Designing a minibinder against a DinB family protein

The target is a DinB family protein from a Chloroflexota bacterium.

Target sequence: MAADPRSLGETLLRFYKLAHERLLKAAEDLPPEEFAWSAGPSLHSVAWQLWHAARWDDVFASYFHRALAKDPRAQVWDRESLADRWSLASESMGRRDTGTEMSDEAAEEMRFPAQEKVLGYARLAFAYVEEAITLIPDDELLTVAKDDPDGDTKIDNVLIYLEHLSRHLGMIESIRGLQKTKSKGERESLEDR

Starting binder: MFLTREDYMKLSKEEKKEFEDEIDREIEERAEEMKASGEYSDEEIQADVAEAKLNEMKYLAYM

Predicted starting complex, target first:
């Protein structure tokens, strides 16, 4: 007999894990100075992009756990008091302290802790949303999202957040490309002097 | 409460922010009404709020 087909939840989880692995690899393969580097006020650092992606996963995971598993578990961000431990001012971190709609000035002024602490948070937030996805039955995924006027289903919500991860992975990869161009230019300038 | 994607995309940046803030207020108001009714447990209210918040977050992908 052929193996049973992969469920919708298993498929979603596989792609979330792929996006998460790519984000972590792209961010951890950098020296600390490149992790924190910003090309300009409108292009935030790899640190910011990874933190922003992890923050939204953490928010979504907390909502998934509360709504679908009826588990009142708080975000990793809150359980670990990370805003306080990282000395970050919540009034400047945008919507739900995720960086969304944060000013360019505030984003440029953020002082993230050491690269390994930001990566450590991202791993916890990514695991938290992966756990939430395992709790969603396939038939629940195909139900209409609460009060949705377009008739979108819960799987649309899960896919939208996967798409968000992929956008920020693309931004990180672009920053890494800019860093390579900048580093080549700096070597050439030093050789000319 | 929620707008269709088509109607949301017609809003200016400022109107989108105001709409999303209004959605948040409406979610909170509904939770207060549920609590005042005495018909719902705290867990049921938290689940209802979370489900509405999950659907609200789709607008971030439309921006």
């Amino acid at each position: 007999m052929a193996a049973d087909p992969r469920s919708l939840g298993e498929t979603l989880l596989r792609f979330y894990k792929l996006a998460h692995e790519r984000l972590l690899k792209a961010a951890e393969d950098l020296p600390p100075e490149e992790f924190a580097w910003s090309a300009g006020p409108s292009l935030h650092s790899v640190a910011w992009q990874l933190w922003h992606a992890a923050r939204w996963d953490d928010v979504f995971a907390s909502y998934f756990h509360r709504a679908l598993a009826k588990d009142p578990r708080a975000q990793v961000w809150d359980r670990e008091s990370l805003a306080d431990r990282w000395s970050l001012a919540s009034e400047s971190m945008g919507r739900r302290d995720t960086g969304t709609e944060m000013s360019d000035e505030a984003a440029e002024e953020m002082r993230f802790p050491a690269q390994e602490k930001v990566l450590g948070y991202a791993r916890l937030a990514f695991a938290y949303v992966e756990e939430a996805i395992t709790l969603i039955p396939d038939d629940e995924l195909l139900t209409v999202a609460k009060d949705d006027p377009d008739g979108d289903t819960k799987i649309d919500n899960v896919l939208i957040y996967l798409e968000h991860l992929s956008r920020h992975l693309g931004m990180i990869e672009s920053i890494r490309g800019l860093q390579k161009t900048k580093s080549k230019g700096e070597r050439e300038s030093l050789e000319d002097r | 409460m929620f707008l269709t994607r088509e109607d949301y995309m017609k809003l200016s940046k400022e109107e989108k922010k105001e709409f999303e803030d209004e959605i948040d207020r409406e979610i909170e108001e509904r939770a207060e009404e549920m609590k005042a009714s005495g018909e719902y447990s705290d867990e049921e209210i938290q689940a209802d709020v979370a489900e509405a918040k999950l659907n609200e977050m789709k607008y971030l992908a439309y921006m």

Every structure and every effect on binding described here is predicted by computation, not measured.

Problem: The first step makes the binder replacements A47D+D48A+L54M+N55V. Ala47 grazes the target, Asp48 pairs with the target's Lys146, Leu54 packs against its Tyr63 and Phe64, and Asn55 hydrogen-bonds to its Asp148 and Lys146 backbone. How does the variant compare with the start?

Solution: It ranks lower, so the start remains the current lead. Asp47 pairs with the target's Lys70 and Met54 reaches its Leu68, but Ala48 and Val55 give up their polar bonds, which probably matter more.

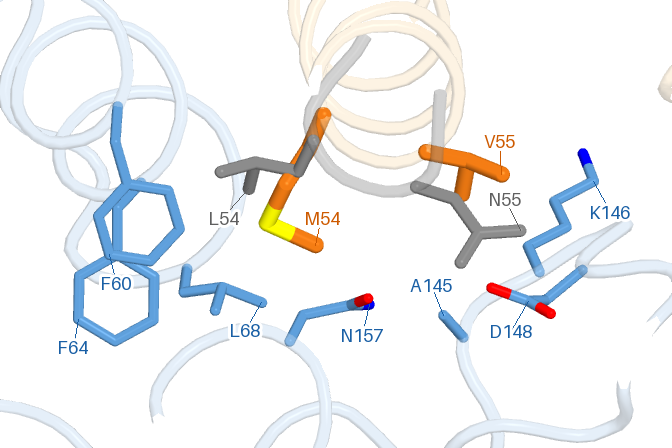
L54M and N55V near the target's Phe64, Lys146 and Asp148, with old side chains gray, new ones orange and target residues blue. Each close-up shows one of several predicted models, with close polar atoms joined by dashes; only those that persist from model to model count as bonds in the text.

Problem: In the binder, Arg30 pairs with the target's Asp147 and Glu51 with its Lys154. What follows from R30E+E51N+L54F+N55G, which also changes Leu54 and Asn55?

Solution: The design ranks lower. Glu30 pairs with the target's Lys146 instead, and Phe54 finds its Phe60 but leaves Tyr63. Asn51 and Gly55 hardly make contact, so lost polar bonds are again a plausible cause.

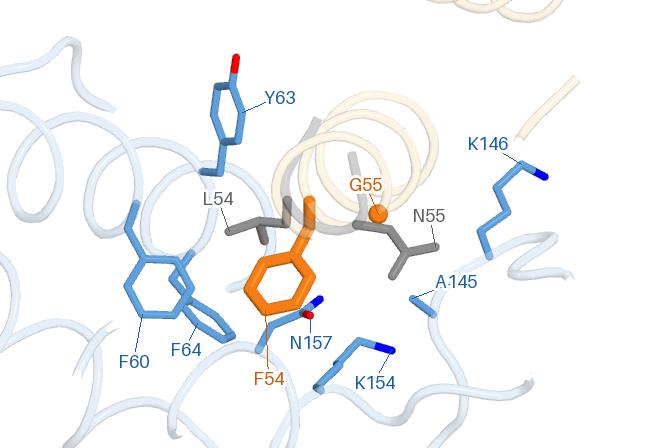
L54F and N55G with the target's Phe60, Phe64 and Lys146.

Problem: The binder's Thr4 rests on the target's Pro149 and Asp150, while Lys53 lies against the target's Tyr63, near the like-charged Arg96. What does T4Q+K53I do?

Solution: It ranks far lower. No reliable bound arrangement emerges, so contacts cannot explain the drop or assign it to either replacement.

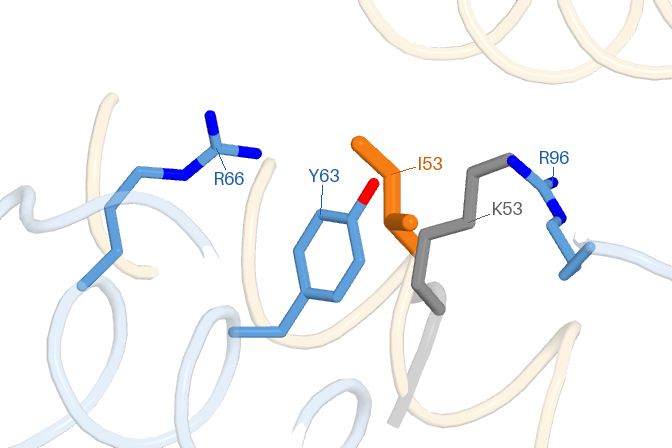
K53I beside the target's Tyr63, Arg66 and Arg96.

Problem: The binder's Asp24 forms a salt bridge with the target's Arg96, and Gln46 has no lasting partner. How does D24L+Q46E fare?

Solution: The ranking is about the same, and the current lead stays. Leu24 only brushes the target's Arg96, and Glu46 its Arg66, suggesting that this salt bridge is dispensable here.

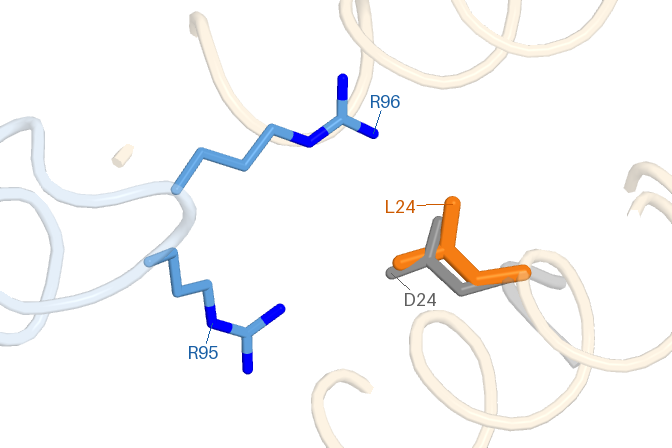
D24L beside the target's Arg95 and Arg96.

Problem: Met57, in the binder's third helix, packs against the target's Trp56 and Arg96. What happens with the small, polar replacement M57S?

Solution: It ranks higher and becomes the current lead. Ser57 hydrogen-bonds to the target's Tyr161, while the binder's Arg5 and Asp21 gain salt bridges to the target's Asp152 and Arg95. Removing methionine may let the binder settle more comfortably.

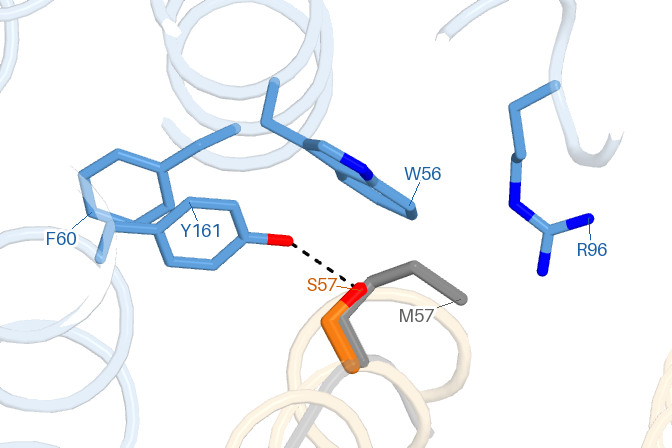
M57S among the target's Trp56, Arg96 and Tyr161.

Problem: The binder's Ala50 sits against the target's Tyr63, Arg66 and Ala67. How does A50N affect the ranking?

Solution: The variant ranks lower. Asn50 keeps the target's Arg66 and Ala67 but loses Tyr63, and the binder's Lys58 parts from the target's Asp150. These losses apparently outweigh small gains elsewhere.

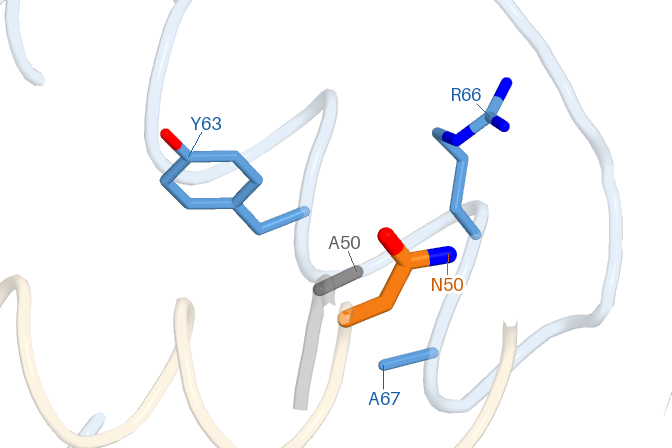
A50N with the target's Tyr63, Arg66 and Ala67.

Problem: Consider E20L+A50N+A52L+S57G. The binder's Glu20 pairs with the target's Arg95 but sits near its Glu101, Ala52 grazes its Lys146 and Asp147, and Ala50 and Ser57 lie as just described. Where does this combination land?

Solution: It ranks higher, and all four replacements enter the current lead. Leu20 packs on the target's Arg95 without the charge repulsion, and Leu52 covers its Lys146 and Asp147. Asn50 bonds to the target's Arg66 backbone, and the Gly57 backbone to its Tyr161. Since A50N alone ranks lower, the other changes probably compensate for it or alter its fit.

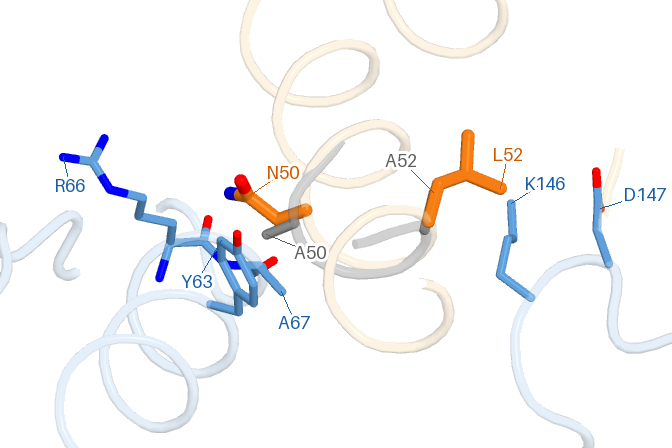
A50N and A52L along the target's Arg66, Ala67, Lys146 and Asp147.

Problem: The binder's Glu51 touches the target's Lys146 and pairs with its Lys154. What comes of E51A?

Solution: The rank hardly moves, and the current lead holds. Ala51 still touches the target's Lys146, and the binder's Lys58 regains the target's Asp150. The lost salt bridge seems either minor or offset.

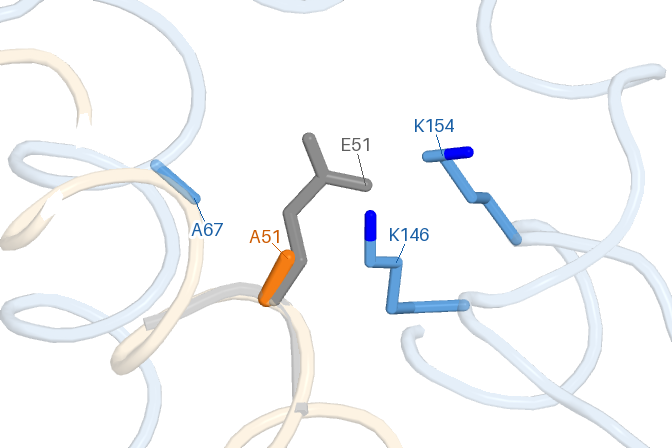
E51A near the target's Ala67, Lys146 and Lys154.

Problem: The binder's Glu51, Leu52 and Asn55 all meet the target's loop around Lys146, and Leu54 lies among its Phe60, Tyr63, Phe64 and Asn157. How does E51L+L52T+L54M+N55L compare?

Solution: This variant ranks lower. Leu51 shifts to the target's Ala67, Thr52 loses contact, and Met54 keeps only the target's Tyr63 and Phe64. Leu55 packs on the loop but cannot replace asparagine's hydrogen bonds, a likely cost, though never tested alone.

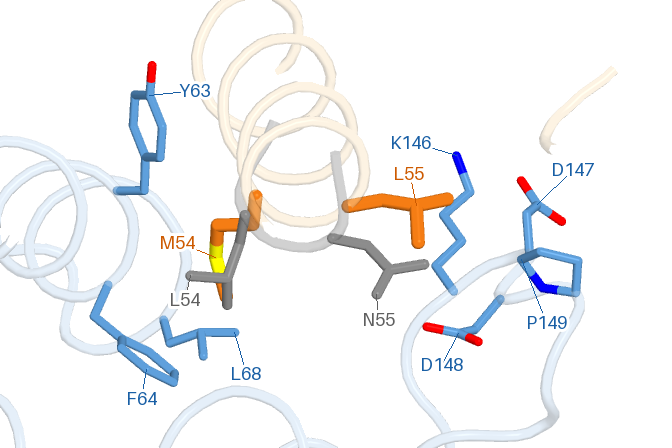
L54M and N55L with the target's Tyr63, Phe64 and Asp148.

Problem: The binder's Lys53 leans on the target's Tyr63. What is the effect of K53R?

Solution: The ranking is essentially unchanged, so lysine stays. Arg53 makes the same contact, as might be expected of another long, positive side chain.

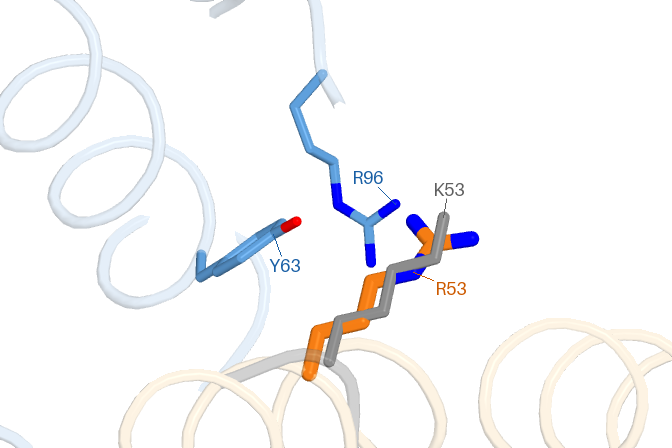
K53R beside the target's Tyr63 and Arg96.

Problem: The binder's Leu3 grazes the target's Pro149, and Glu6 has no steady contact. Lys17 meets the target's Arg95 and Glu101, and Leu60 its Trp56 and Arg95. What does L3I+E6K+K17Q+L60E bring?

Solution: A lower rank results. Ile3 and Lys6 change little, and Gln17 mostly lets go. Glu60 gains salt bridges to the target's Arg95 and Arg96, but the binder's Ala61 leaves the target's Ile160. Placing a charge against a tryptophan may cost more than those bridges return.

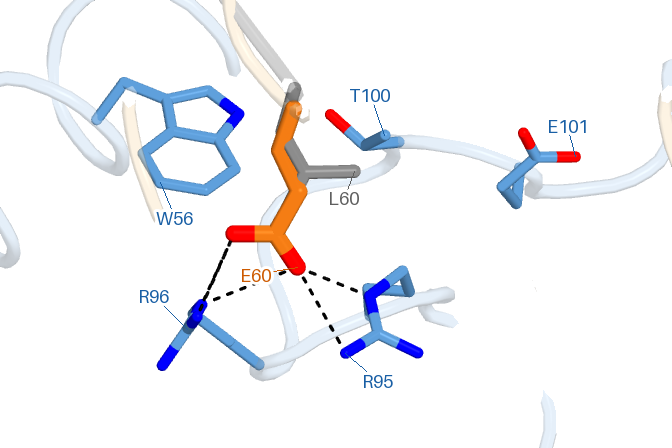
L60E among the target's Trp56, Arg95 and Arg96.

Problem: The binder's Arg30 pairs with the target's Asp147, Asn50 bonds to its Arg66 backbone, and Lys53 and Leu54 share its Tyr63. How does R30K+N50E+K53M+L54W fare?

Solution: It ranks lower. Glu50 pairs with the target's Arg66, Met53 keeps its Tyr63, and Trp54 spreads as far as its Leu68 and Tyr161. However, Lys30 loses its salt bridge and the binder's Ala61 leaves the target's Ile160, perhaps because the bulky ring displaces the helix.

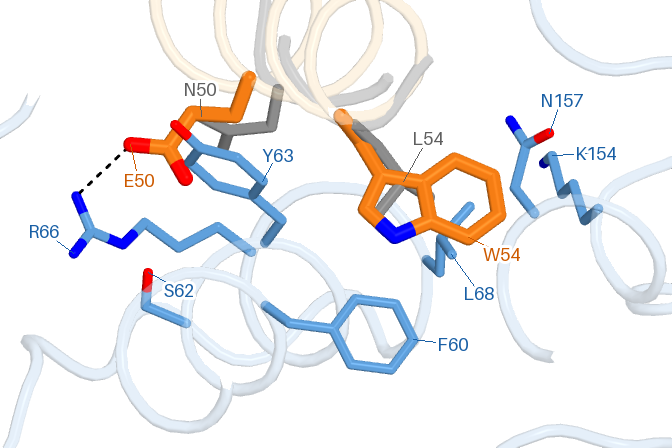
L54W and N50E with the target's Phe60, Tyr63, Arg66 and Leu68.

Problem: The binder's Arg5 pairs with the target's Asp152, and Asp24 with its Arg95 and Arg96. Leu52 covers the target's Lys146 and Asp147, and Leu54 its aromatic patch around Phe64. What results from R5M+D24S+L52Q+L54V?

Solution: The design ranks lower. Val54 keeps leucine's partners, but Met5 and Ser24 lose their salt bridges, Gln52 makes only faint contact, and the binder's Asn55 drops its bond to the target's Asp148. The combined loosening probably accounts for the decline.

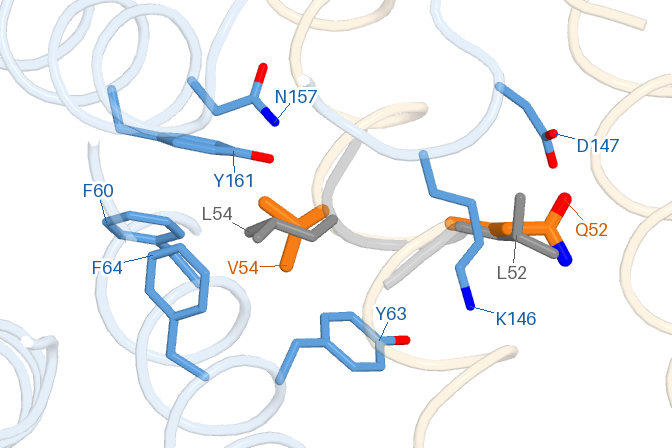
L54V and L52Q near the target's Phe64, Lys146 and Asp147.

Problem: The binder's Lys17 contacts the target's Arg95 and Glu101, while Glu51 pairs with its Lys154. Where does K17I+E51N rank?

Solution: It comes out about level and is not kept. Ile17 nearly loses contact, and Asn51 retains only the target's Lys146. Neither original side chain appears essential.

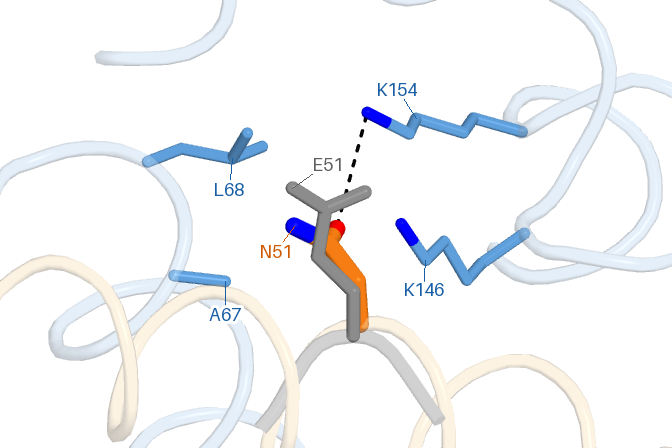
E51N near the target's Lys146 and Lys154.

Problem: The binder's Ala47 touches the target's Ala67, and the Gly57 backbone bonds to its Tyr161. What happens when A47I+G57L enlarges both?

Solution: There is no clear change, and the current lead stands. Ile47 only skims the surface, while Leu57 keeps the backbone bond and packs against the target's Trp56, Val59, Phe60 and Tyr63. Smallness is evidently not required at position 57, yet the added packing brings no net gain.

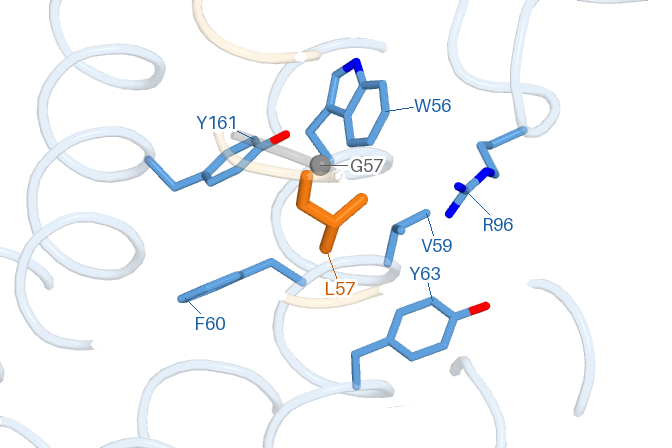
G57L among the target's Trp56, Phe60, Tyr63 and Tyr161.

Problem: The binder's Leu54 contacts the target's Phe60, Tyr63, Phe64 and Asn157, and Leu60 its Trp56 and Arg95. What does the change of branching in L54I+L60I do?

Solution: The pair ranks higher and joins the current lead. Ile54 loses the target's Phe60, and Ile60 keeps the same partners, so the contacts do not explain the gain. A subtly better shape is possible at either position.

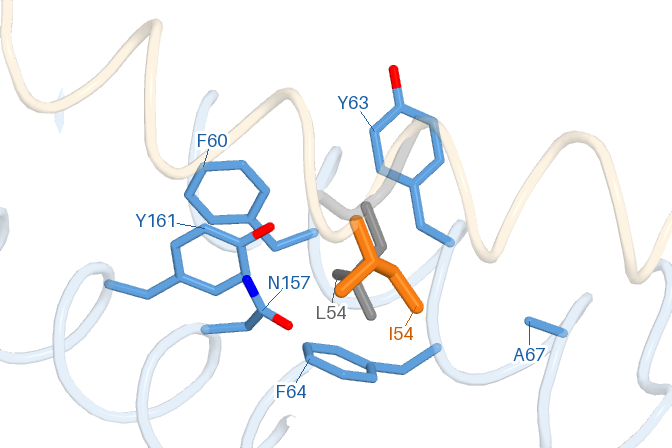
L54I with the target's Tyr63, Phe64 and Asn157.

Problem: The binder's Leu52 packs against the target's Lys146 and Asp147. How does the same exchange, L52I, work out here?

Solution: It ranks about equally, and leucine remains. Ile52 keeps only the target's Lys146, which suggests that this contact tolerates either hydrophobic shape.

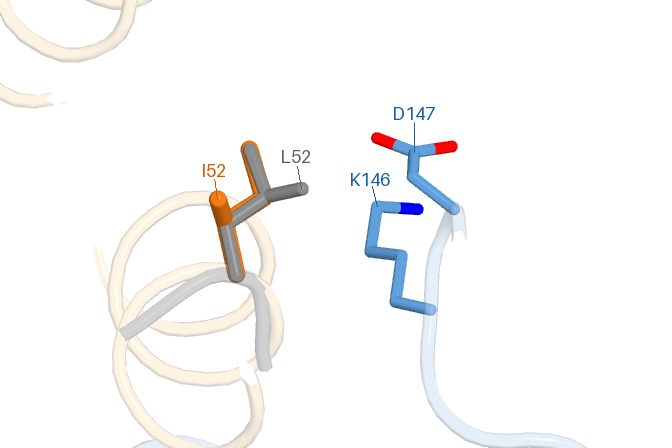
L52I beside the target's Lys146 and Asp147.

Problem: The binder's Val49 has no lasting target contact, and Glu51 now just rests against the target's Lys146. How does V49I+E51W compare?

Solution: It ranks higher and becomes the current lead. Ile49 stays clear of the target. Trp51 packs among the target's Phe64, Ala67, Leu68, Glu140, Lys146 and Lys154, and hydrogen-bonds to its Ala67 backbone. Filling this pocket is the likely reason, although the replacements are not tried separately.

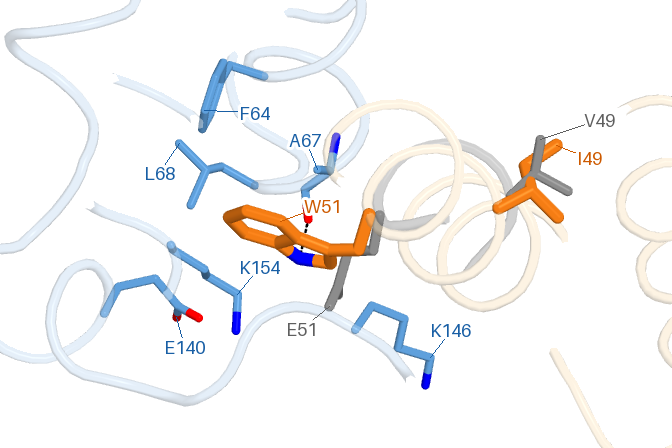
E51W and V49I, with the target's Phe64, Ala67, Leu68, Glu140, Lys146 and Lys154.

This design is the best overall and ranks far higher than the start, with a confidently predicted interface. It carries E20L+V49I+A50N+E51W+A52L+L54I+M57G+L60I.

Final binder: MFLTREDYMKLSKEEKKEFLDEIDREIEERAEEMKASGEYSDEEIQADINWLKINEGKYIAYM

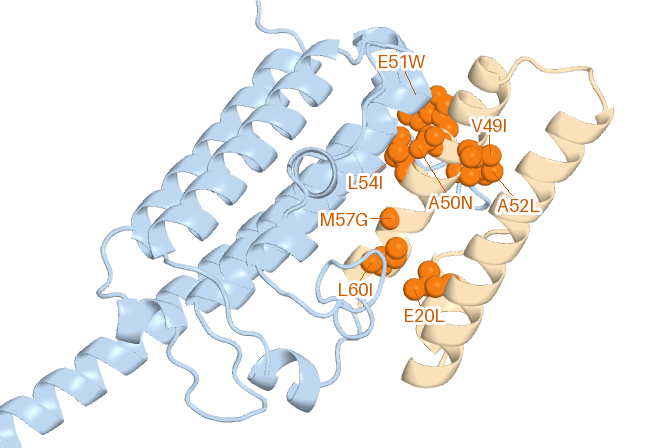
The whole final complex, with the target pale blue, the binder pale orange and side chains that differ from the start as orange spheres.

The predictions favor an interface carried by the binder's third helix. They point to tryptophan at position 51 in the pocket by the target's Phe64 and Leu68, leucine or isoleucine at 52 over its Lys146, and isoleucine at 54 and 60 against its Tyr63 and Trp56, respectively. Position 53 accepts lysine or arginine. At 57, serine ranks above methionine, and later designs accommodate glycine or leucine.

Around this core, the predictions favor keeping polar partners for the target's acidic loop: the binder's Asn55 for Asp148 and the Lys146 backbone, Arg30 for Asp147, and Arg5 and Lys58 for Asp152. Every variant replacing Asn55 ranks lower, though always alongside other changes. With the same caveat, the predictions discourage methionine, valine or aromatic rings at 54, glutamate at 60 and, most strongly, the combination T4Q+K53I. Extra salt bridges or broader packing do not by themselves ensure stronger predicted binding.